# Mutating an antibody Fv against Poriferisphaera corsica peptidyl-prolyl cis-trans isomerase C

Target sequence: MARAVASHILVSTEAEALELKKEIDAGVSSFADLAKQKSQCPSGRAGGSLGEFGQGDMVPEFDAVVFGDIELGKVSEPVKTQFGYHLLIVEKRIG

Starting Fv, with heavy chain (HC) and light chain (LC) each numbered sequentially: VH: QVQLVQSGAEVAKPGTSVKLSCKASGYTSSNGLVQWVKQRPGQGLEWIGTILPAADMTGYAQKFQGKATLTADKSSKTVYMHLSSLASEDSAVYYCARTFFRDDYSLEYWGQGTSVTVSS VL: DIVMTQSHLSMSTSLGDPVSITCKASQDVDDKLAWYQQKPGQSPRRLIYSASTRDIGVPDRFTGSGAGTDFTFTISSVQAEDLAVYYCQQYYSIPLTFGGGTKLEIK

This is the structural model for those sequences.
């Protein structure tokens, strides 16, 4: 039912995620450029794009942020998953 | 009802490779987390790695880095595990397993297992 | 890696008696712990997840407790069909390690 378009950056540590968030929030670097440079996920080559997905397609920690109330275009706080730490940005929510 | 159907038993020579498959049926959500587990005869369960096809994310136990490679075909809802440079210690039953993501991602559903036998 | 230790490789008990199996994590895994049952020749079956939540269709005699590093799996009244190997697994962080297993036998 609920769907969204989002992007992410995956790094190994919370400290690194916080540094990247500071750079993005300060306008020093773009989310897409940092995803290409730093993300440990293959989606980094596409600027971190995950494309469109439904609730339940990703890990539950993603659902809490993506389908929560974070403002579109705002970079999330670091999100811990079994893979490491993620920065998420939601482009669109559908339904 | 959800079923995970794994490919059939494999007999292989040392130094070769095999590719095992795991396909979900009876379930409409297609791209959740899939984990792979090894069990040698008479031994315990050993976690190999995991793949989240929707994000193309993988993670492996250090022991299986370079030994196992996980891939997915999202259109066919099939996950694959490639085992390279087969040796006698690779003879085992290999399980795929997954869960629904509502509350938890422990191993709710298990495939029937695929036996791999490496013999010269 | 987080090491999961089940202190007993095997346990022997009588029908109708309670039994408890322990699992200790080498570091805090919150409640991200599951218990699996494996009967000979079969795939493992999840019984407990989130440390204490019983899976659908699992009899009330199976319970789990604990958090952090110390976890316990209990069968309140052992039945003949409970003969199996029981494994714990943490799924807090990769690699998602299993305990060594505890074989339950009925004397």
């Amino acid at each position: 039912m609920a769907r969204a378009v989002a992007s992410h950056i995956l790094v190994s540590t919370e400290a690194e995620a916080l540094e990247l968030k500071k750079e993005i929030d300060a306008g020093v670097s773009s989310f897409a450029d940092l995803a290409k440079q730093k993300s440990q996920c293959p989606s980094g080559r596409a600027g971190g794009s995950l494309g469109e997905f439904g609730q339940g397609d990703m890990v539950p920690e993603f659902d809490a942020v993506v389908f929560g109330d974070i403002e579109l275009g705002k970079v999330s706080e670091p999100v811990k998953t079994q893979f490491g730490y993620h920065l998420l940005i939601v482009e669109k929510r559908i339904g | 009802q959800v079923q995970l159907v794994q490919s059939g038993a494999e007999v292989a020579k040392p130094g070769t490779s095999v590719k095992l498959s795991c396909k979900a049926s009876g379930y409409t959500s297609s791209n959740g987390l899939v984990q792979w587990v090894k069990q040698r005869p008479g031994q315990g369960l050993e976690w190999i790695g995991t793949i989240l096809p929707a994000a193309d994310m993988t993670g492996y136990a250090q022991k299986f880095q370079g030994k196992a490679t996980l891939t997915a075909d999202k259109s066919s809802k099939t996950v694959y595990m490639h085992l390279s440079s087969l040796a006698s210690e690779d003879s085992a039953v290999y399980y795929c397993a997954r869960t629904f993501f509502r509350d938890d991602y422990s191993l709710e559903y298990w495939g029937q297992g695929t036996s791999v036998t490496v013999s010269s | 890696d987080i090491v999961m230790t089940q202190s007993h490789l095997s346990m022997s008990t009588s029908l109708g008696d309670p039994v408890s199996i322990t699992c200790k994590a080498s570091q805090d895994v919150d409640d991200k712990l599951a218990w699996y049952q494996q009967k000979p020749g079969q795939s493992p079956r999840r019984l407990i997840y989130s440390a204490s939540t019983r899976d659908i269709g699992v009899p009330d005699r199976f319970t789990g407790s604990g958090a952090g590093t110390d976890f316990t799996f209990t069968i309140s009244s052992v039945q003949a069909e409970d003969l199996a190997v029981y494994y714990c697994q943490q799924y807090y962080s990769i690699p998602l390690t299993f305990g060594g297993g505890t074989k339950l036998e009925i004397k």

All structures and binding changes here were predicted by computation, and none was confirmed by measurement.

## HC L33Y / LC I94A

The predicted effect of HC L33Y / LC I94A was much weaker binding. In the starting design, both original side chains lay against target F83, and LC I94 also met target Q82 through packing and a backbone-to-backbone hydrogen bond. The mutant could not be placed reliably on the target. Tyrosine may have crowded F83 while alanine withdrew nonpolar surface, but their effects could not be separated. The starting design remained the running best.

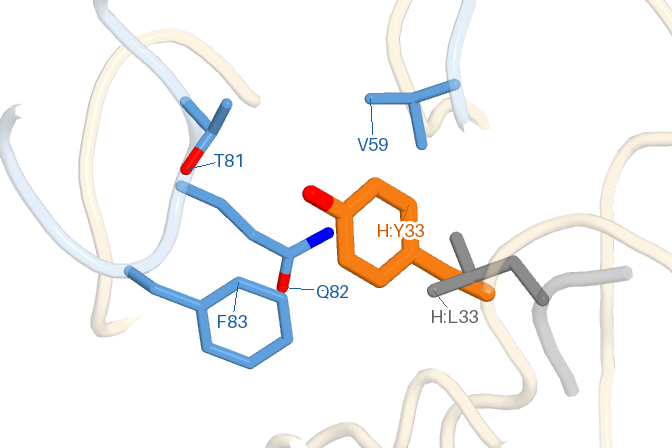
HC L33Y near target V59, T81, Q82 and F83, with the old side chain gray, the new one orange and target residues blue. In every panel, a dashed line is a polar contact in that particular model; the text counts only contacts that most of the models share.

## HC D56F/M57S

In silico, the HC D56F/M57S mutant's affinity fell far below that of the running best. HC D56 had only grazed target C41 and P42, whereas HC M57 had rested against target C41, F83 and H86. No dependable complex emerged. Serine is too short and polar to replace methionine's packing, a plausible cause, although the new phenylalanine may also have contributed.

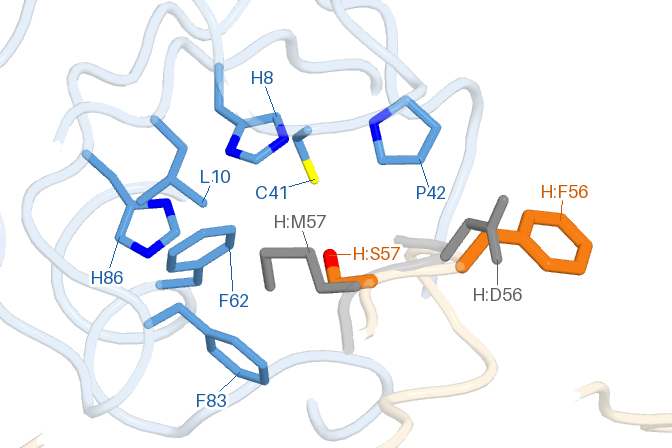
HC D56F/M57S with target H8, L10, C41, P42, F62, F83 and H86.

## HC T50G/D56K

HC T50G/D56K was expected to weaken the complex. HC T50 had been another neighbor of target F83, and glycine removed its side chain altogether. Lysine reversed the charge at HC 56, on the fringe of the interface. The mutant's position on the target was uncertain, so lost support for F83 was only a possible explanation.

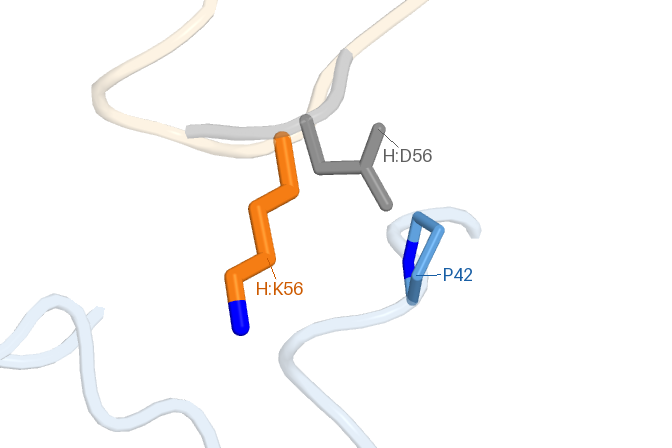
HC D56K beside target P42.

## HC N31K/L52I

With HC N31K/L52I, predicted affinity was maintained. HC K31 turned a faint contact with target D57 into a salt bridge, and HC I52 lay against target V59 and F83 where leucine had met M58. The LC Y91 backbone gained a hydrogen bond to target Q82, but HC L33 and T50 lost their packing with F83. Gains and losses may have canceled, and neither mutation was kept.

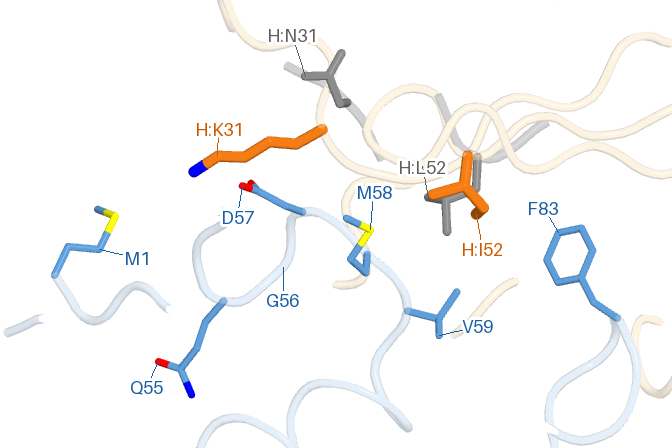
HC N31K/L52I with target Q55, G56, D57, M58, V59 and F83.

## HC R102E / LC L96N

HC R102E / LC L96N improved predicted binding. HC R102, in CDR-H3, had made no lasting contact, while glutamate settled against target G56, despite the like charge of target D63 nearby. LC 96 brushed target Q82 both before and after. The LC Y91 backbone gained a hydrogen bond to Q82, while LC I94 lost its own, along with its packing against target F83.

These mixed changes did not clearly explain the gain. Both mutations were carried forward in the new running best.

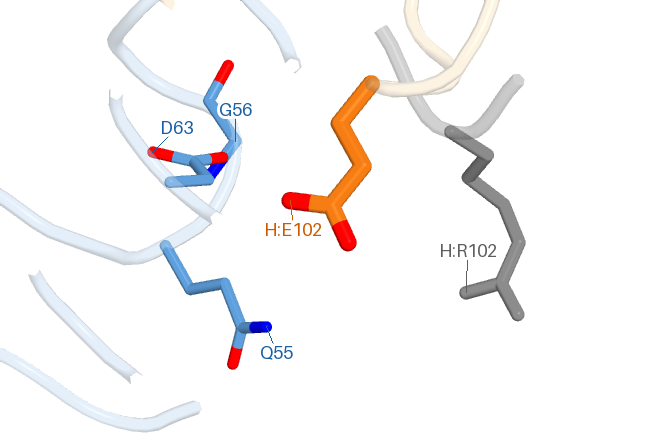
HC R102E with target Q55, G56 and D63.

## HC Y105F / LC Y92I

The computed effect of HC Y105F / LC Y92I was weaker binding. HC Y105 had contacted target V59, P60, E61 and Q82, hydrogen-bonding to E61. Phenylalanine, lacking the hydroxyl, lost E61 but kept the rest. LC 92 stayed at the margin of Q82, and the LC Y91 hydrogen bond to that residue disappeared. New packing of HC M57 with target H8 and LC I94 with target F83 apparently did not make up for the polar losses.

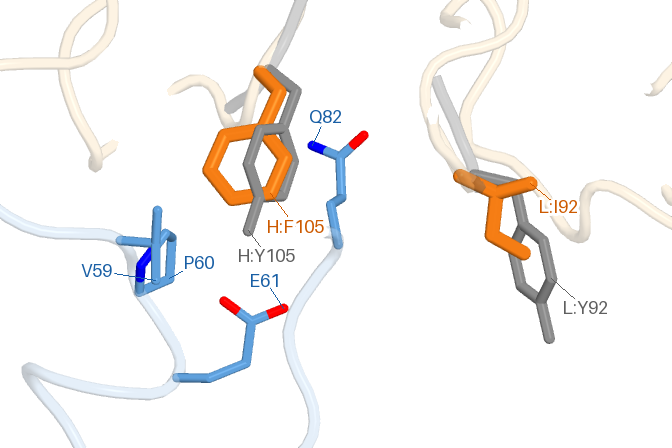
HC Y105F / LC Y92I with target V59, P60, E61 and Q82.

## HC L52H / LC Y92F

In silico, the HC L52H / LC Y92F mutant's affinity declined relative to the running best. Histidine kept leucine's contacts with target M58 and F83 and added a hydrogen bond to the backbone of target V59. HC F101 gained packing along target M58 to P60, but HC A54 and A55 lost theirs with target D57 and M58, respectively. LC 92 still only skimmed target Q82. A polar ring may fit this greasy patch poorly, even when it finds a hydrogen-bond partner.

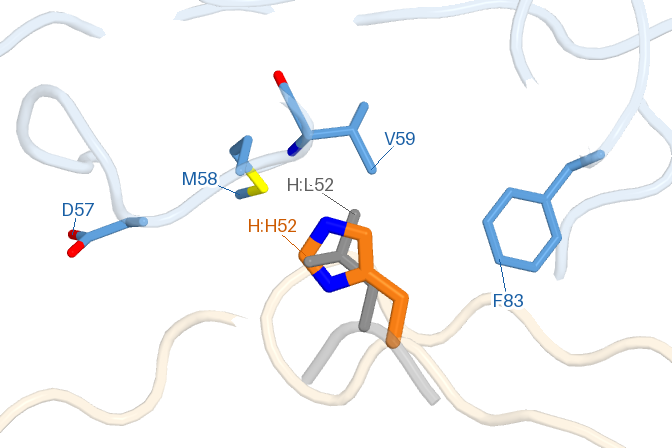
HC L52H with target D57, M58, V59 and F83.

## HC T50Y/Y105W

HC T50Y/Y105W was expected to weaken the complex greatly. Both mutations added bulk where the binder already met the target: HC 50 at F83, and HC 105 at V59, P60, E61 and Q82. No trustworthy binding arrangement was found. Crowding at either site was a reasonable guess, and tryptophan also lacked the hydroxyl that tyrosine could offer E61.

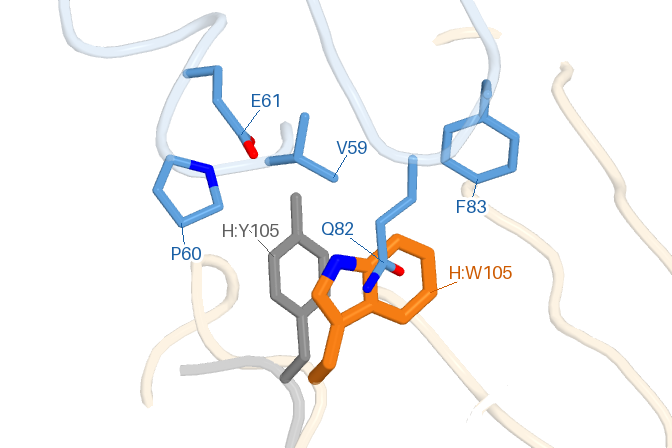
HC Y105W, with the mutant laid onto the earlier design's pose, near target V59, P60, E61, Q82 and F83.

## HC Y105F / LC Y91F

With HC Y105F / LC Y91F, computed affinity worsened. HC F105 retained target V59 and P60 but lost E61 and Q82. LC F91 lost the backbone hydrogen bond to Q82, which suggested a shift in position, since the backbone chemistry was unchanged. Added packing by HC F101 and LC I94 did not rescue the mutant. Both Y105F mutants had thus lost the same hydrogen bonds, though neither tested that mutation alone.

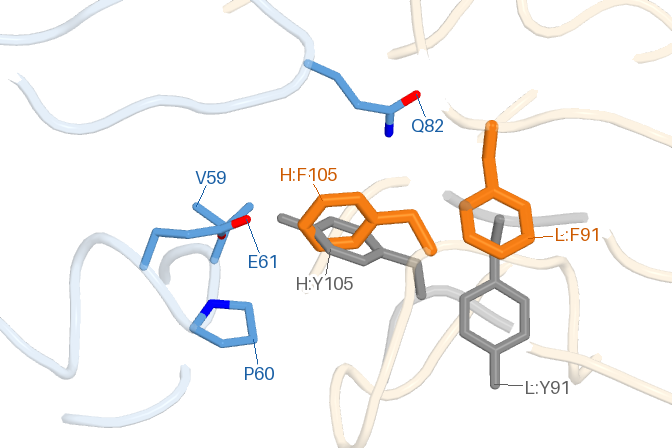
HC Y105F / LC Y91F with target V59, P60, E61 and Q82.

## HC E102R / LC Y91D

HC E102R / LC Y91D had essentially no effect on predicted binding. Restoring arginine at HC 102 gave up the target G56 contact and removed the like-charge pairing with target D63, leaving a light touch on target P60. LC D91 preserved the backbone hydrogen bond to target Q82, so that bond did not require an aromatic side chain. The running best was unchanged.

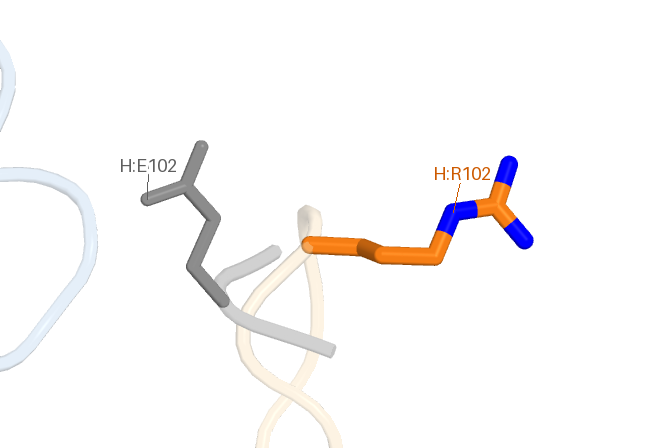
HC E102R, with the old binder laid onto the new pose and no target residue close enough to be drawn.

## HC L52T / LC I94G

The expected effect of HC L52T / LC I94G was weaker binding. HC L52 had nestled against target M58 and F83, whereas the shorter threonine only just reached V59 and F83. LC I94 had lain against target Q82, and glycine held no persistent contact. Both mutations removed nonpolar surface, which probably left the interface less well filled.

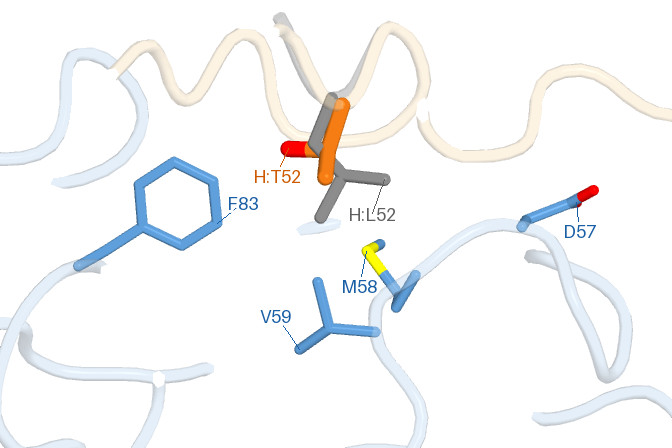
HC L52T with target D57, M58, V59 and F83.

## HC S106L/L107E

In silico, the HC S106L/L107E mutant's affinity improved greatly over the running best. Neither CDR-H3 position had been in regular contact with the target. Afterward, HC L106 lightly touched target P60, and HC E107 still made no stable contact.

The larger changes lay nearby. HC F101 gained packing with target M58, V59 and P60, while HC Y105 lost its contacts with target V59 and Q82 and its hydrogen bond to target E61. The mutations may have acted indirectly by reseating the loop, and the Y105 hydrogen bond was evidently dispensable in this arrangement. Both were carried forward in the new running best.

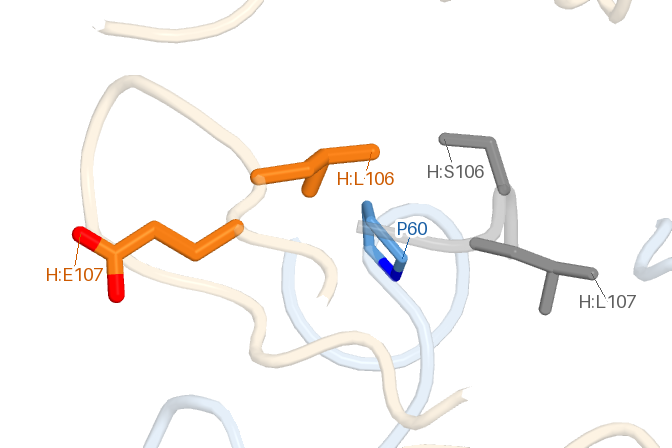
HC S106L/L107E near target P60, with the old binder laid onto the new pose.

## HC S30K/A55K

HC S30K/A55K was expected to weaken the complex. HC K30 gave up serine's contact with target D57 and merely grazed target Q55. HC K55 kept alanine's contact with target M58, reached L50 and F53, and hydrogen-bonded to the backbones of L50 and E52. LC S93 also gained a hydrogen bond to target K80. However, HC L33 and L52 both lost target F83, and L52 lost V59. The new peripheral contacts seemed a poor exchange for central packing.

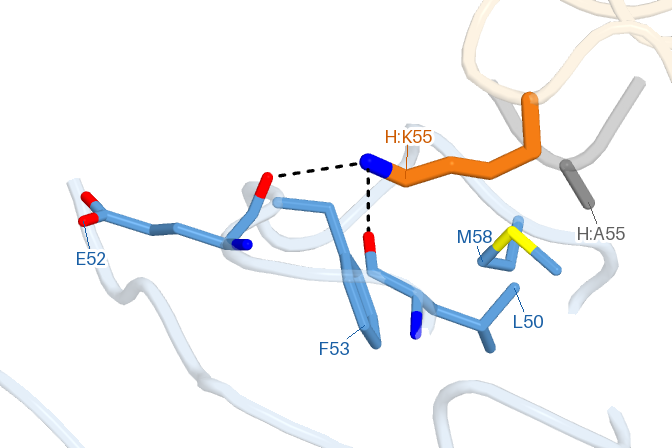
HC A55K with target L50, E52, F53 and M58.

## HC S30G/D56T

With HC S30G/D56T, modelled affinity was maintained. Glycine loosened the contact of HC 30 with target D57, and threonine at HC 56 brushed target P42 as aspartate had. These rim positions appeared to tolerate small side chains. Neither mutation was kept.

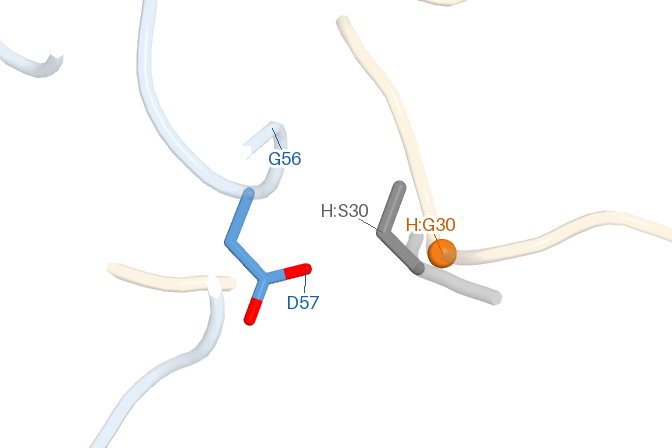
HC S30G with target G56 and D57.

## HC E102R / LC N96L

HC E102R / LC N96L had no appreciable effect on predicted binding, although it undid the first accepted pair. HC 102 had no sustained contact as either residue, and LC L96 sat more closely against target Q82 than asparagine had. HC L33 gained target V59, while HC T50 lost F83, HC L52 lost V59 and HC F101 lost M58. The earlier pair's benefit therefore seemed to depend on the surrounding sequence. The running best kept HC E102 and LC N96.

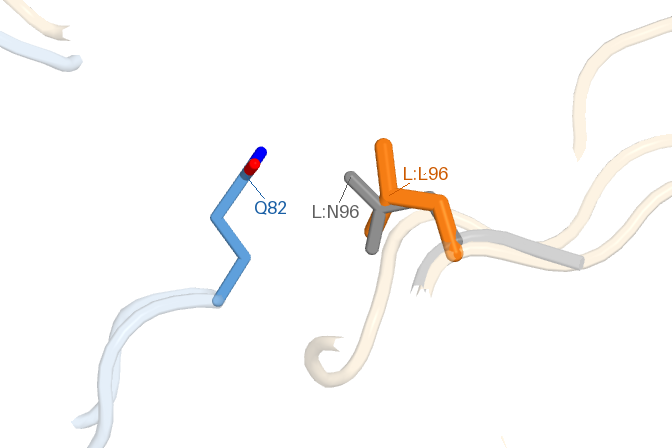
LC N96L beside target Q82.

## HC L52K / LC I94L

The predicted effect of HC L52K / LC I94L was much weaker binding. HC L52 had sat against target M58, V59 and F83, while LC I94 had contacted target Q82 and F83 and hydrogen-bonded to the Q82 backbone. The mutant yielded no credible placement. Burying lysine's charge in a nonpolar patch was a plausible cause, though leucine's different branching at LC 94 could also have mattered.

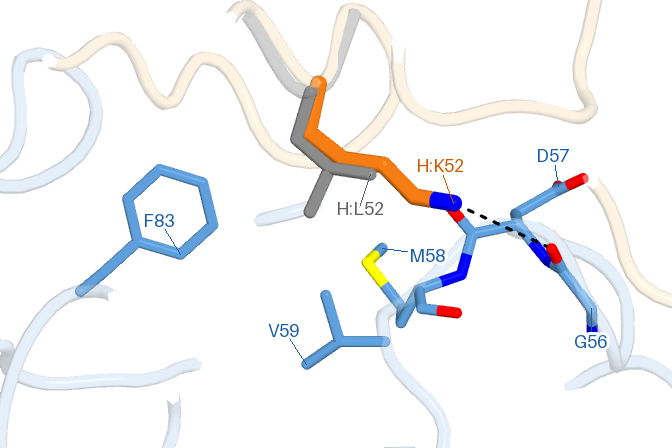
HC L52K with target G56, D57, M58, V59 and F83.

## The overall best design

The best design carried HC R102E/S106L/L107E and LC L96N. It was predicted to bind far better than the starting Fv, with a confidently modelled interface.

Final sequence: VH: QVQLVQSGAEVAKPGTSVKLSCKASGYTSSNGLVQWVKQRPGQGLEWIGTILPAADMTGYAQKFQGKATLTADKSSKTVYMHLSSLASEDSAVYYCARTFFEDDYLEEYWGQGTSVTVSS VL: DIVMTQSHLSMSTSLGDPVSITCKASQDVDDKLAWYQQKPGQSPRRLIYSASTRDIGVPDRFTGSGAGTDFTFTISSVQAEDLAVYYCQQYYSIPNTFGGGTKLEIK

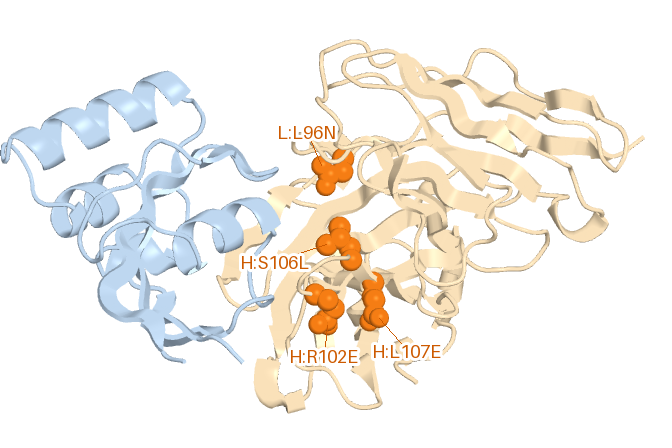
The whole final complex, with the target pale blue, the binder pale orange and side chains that differ from the start as orange spheres.

## What this target wants from a binder

The predictions favored nonpolar packing around target F83 and the stretch from G56 to P60. HC L33, T50, L52 and M57 and LC I94 surrounded F83, with M57 also reaching target C41 and H86. Small HC A54 and A55 lay against target M58, and aromatic HC F101 covered G56, M58, V59 and P60. HC 52 appeared to need a medium-sized aliphatic side chain: the isoleucine mutant held level, while those with histidine, threonine or lysine fell behind. Every mutant replacing LC I94 also fared worse.

The light chain supplied polar contacts in the final model: a salt bridge from LC K32 to target E61, and backbone hydrogen bonds from LC Y92 to target K80 and LC I94 to target Q82. In CDR-H3, the predictions favored keeping HC Y105 and pairing L106 with E107, although that pair hardly contacted the target.

The predictions argued against enlarging or stripping away the side chains around F83, placing charge in the nonpolar patch, or trading central packing for hydrogen bonds at the rim. Because all mutations came in pairs, these preferences remained inferences about individual positions.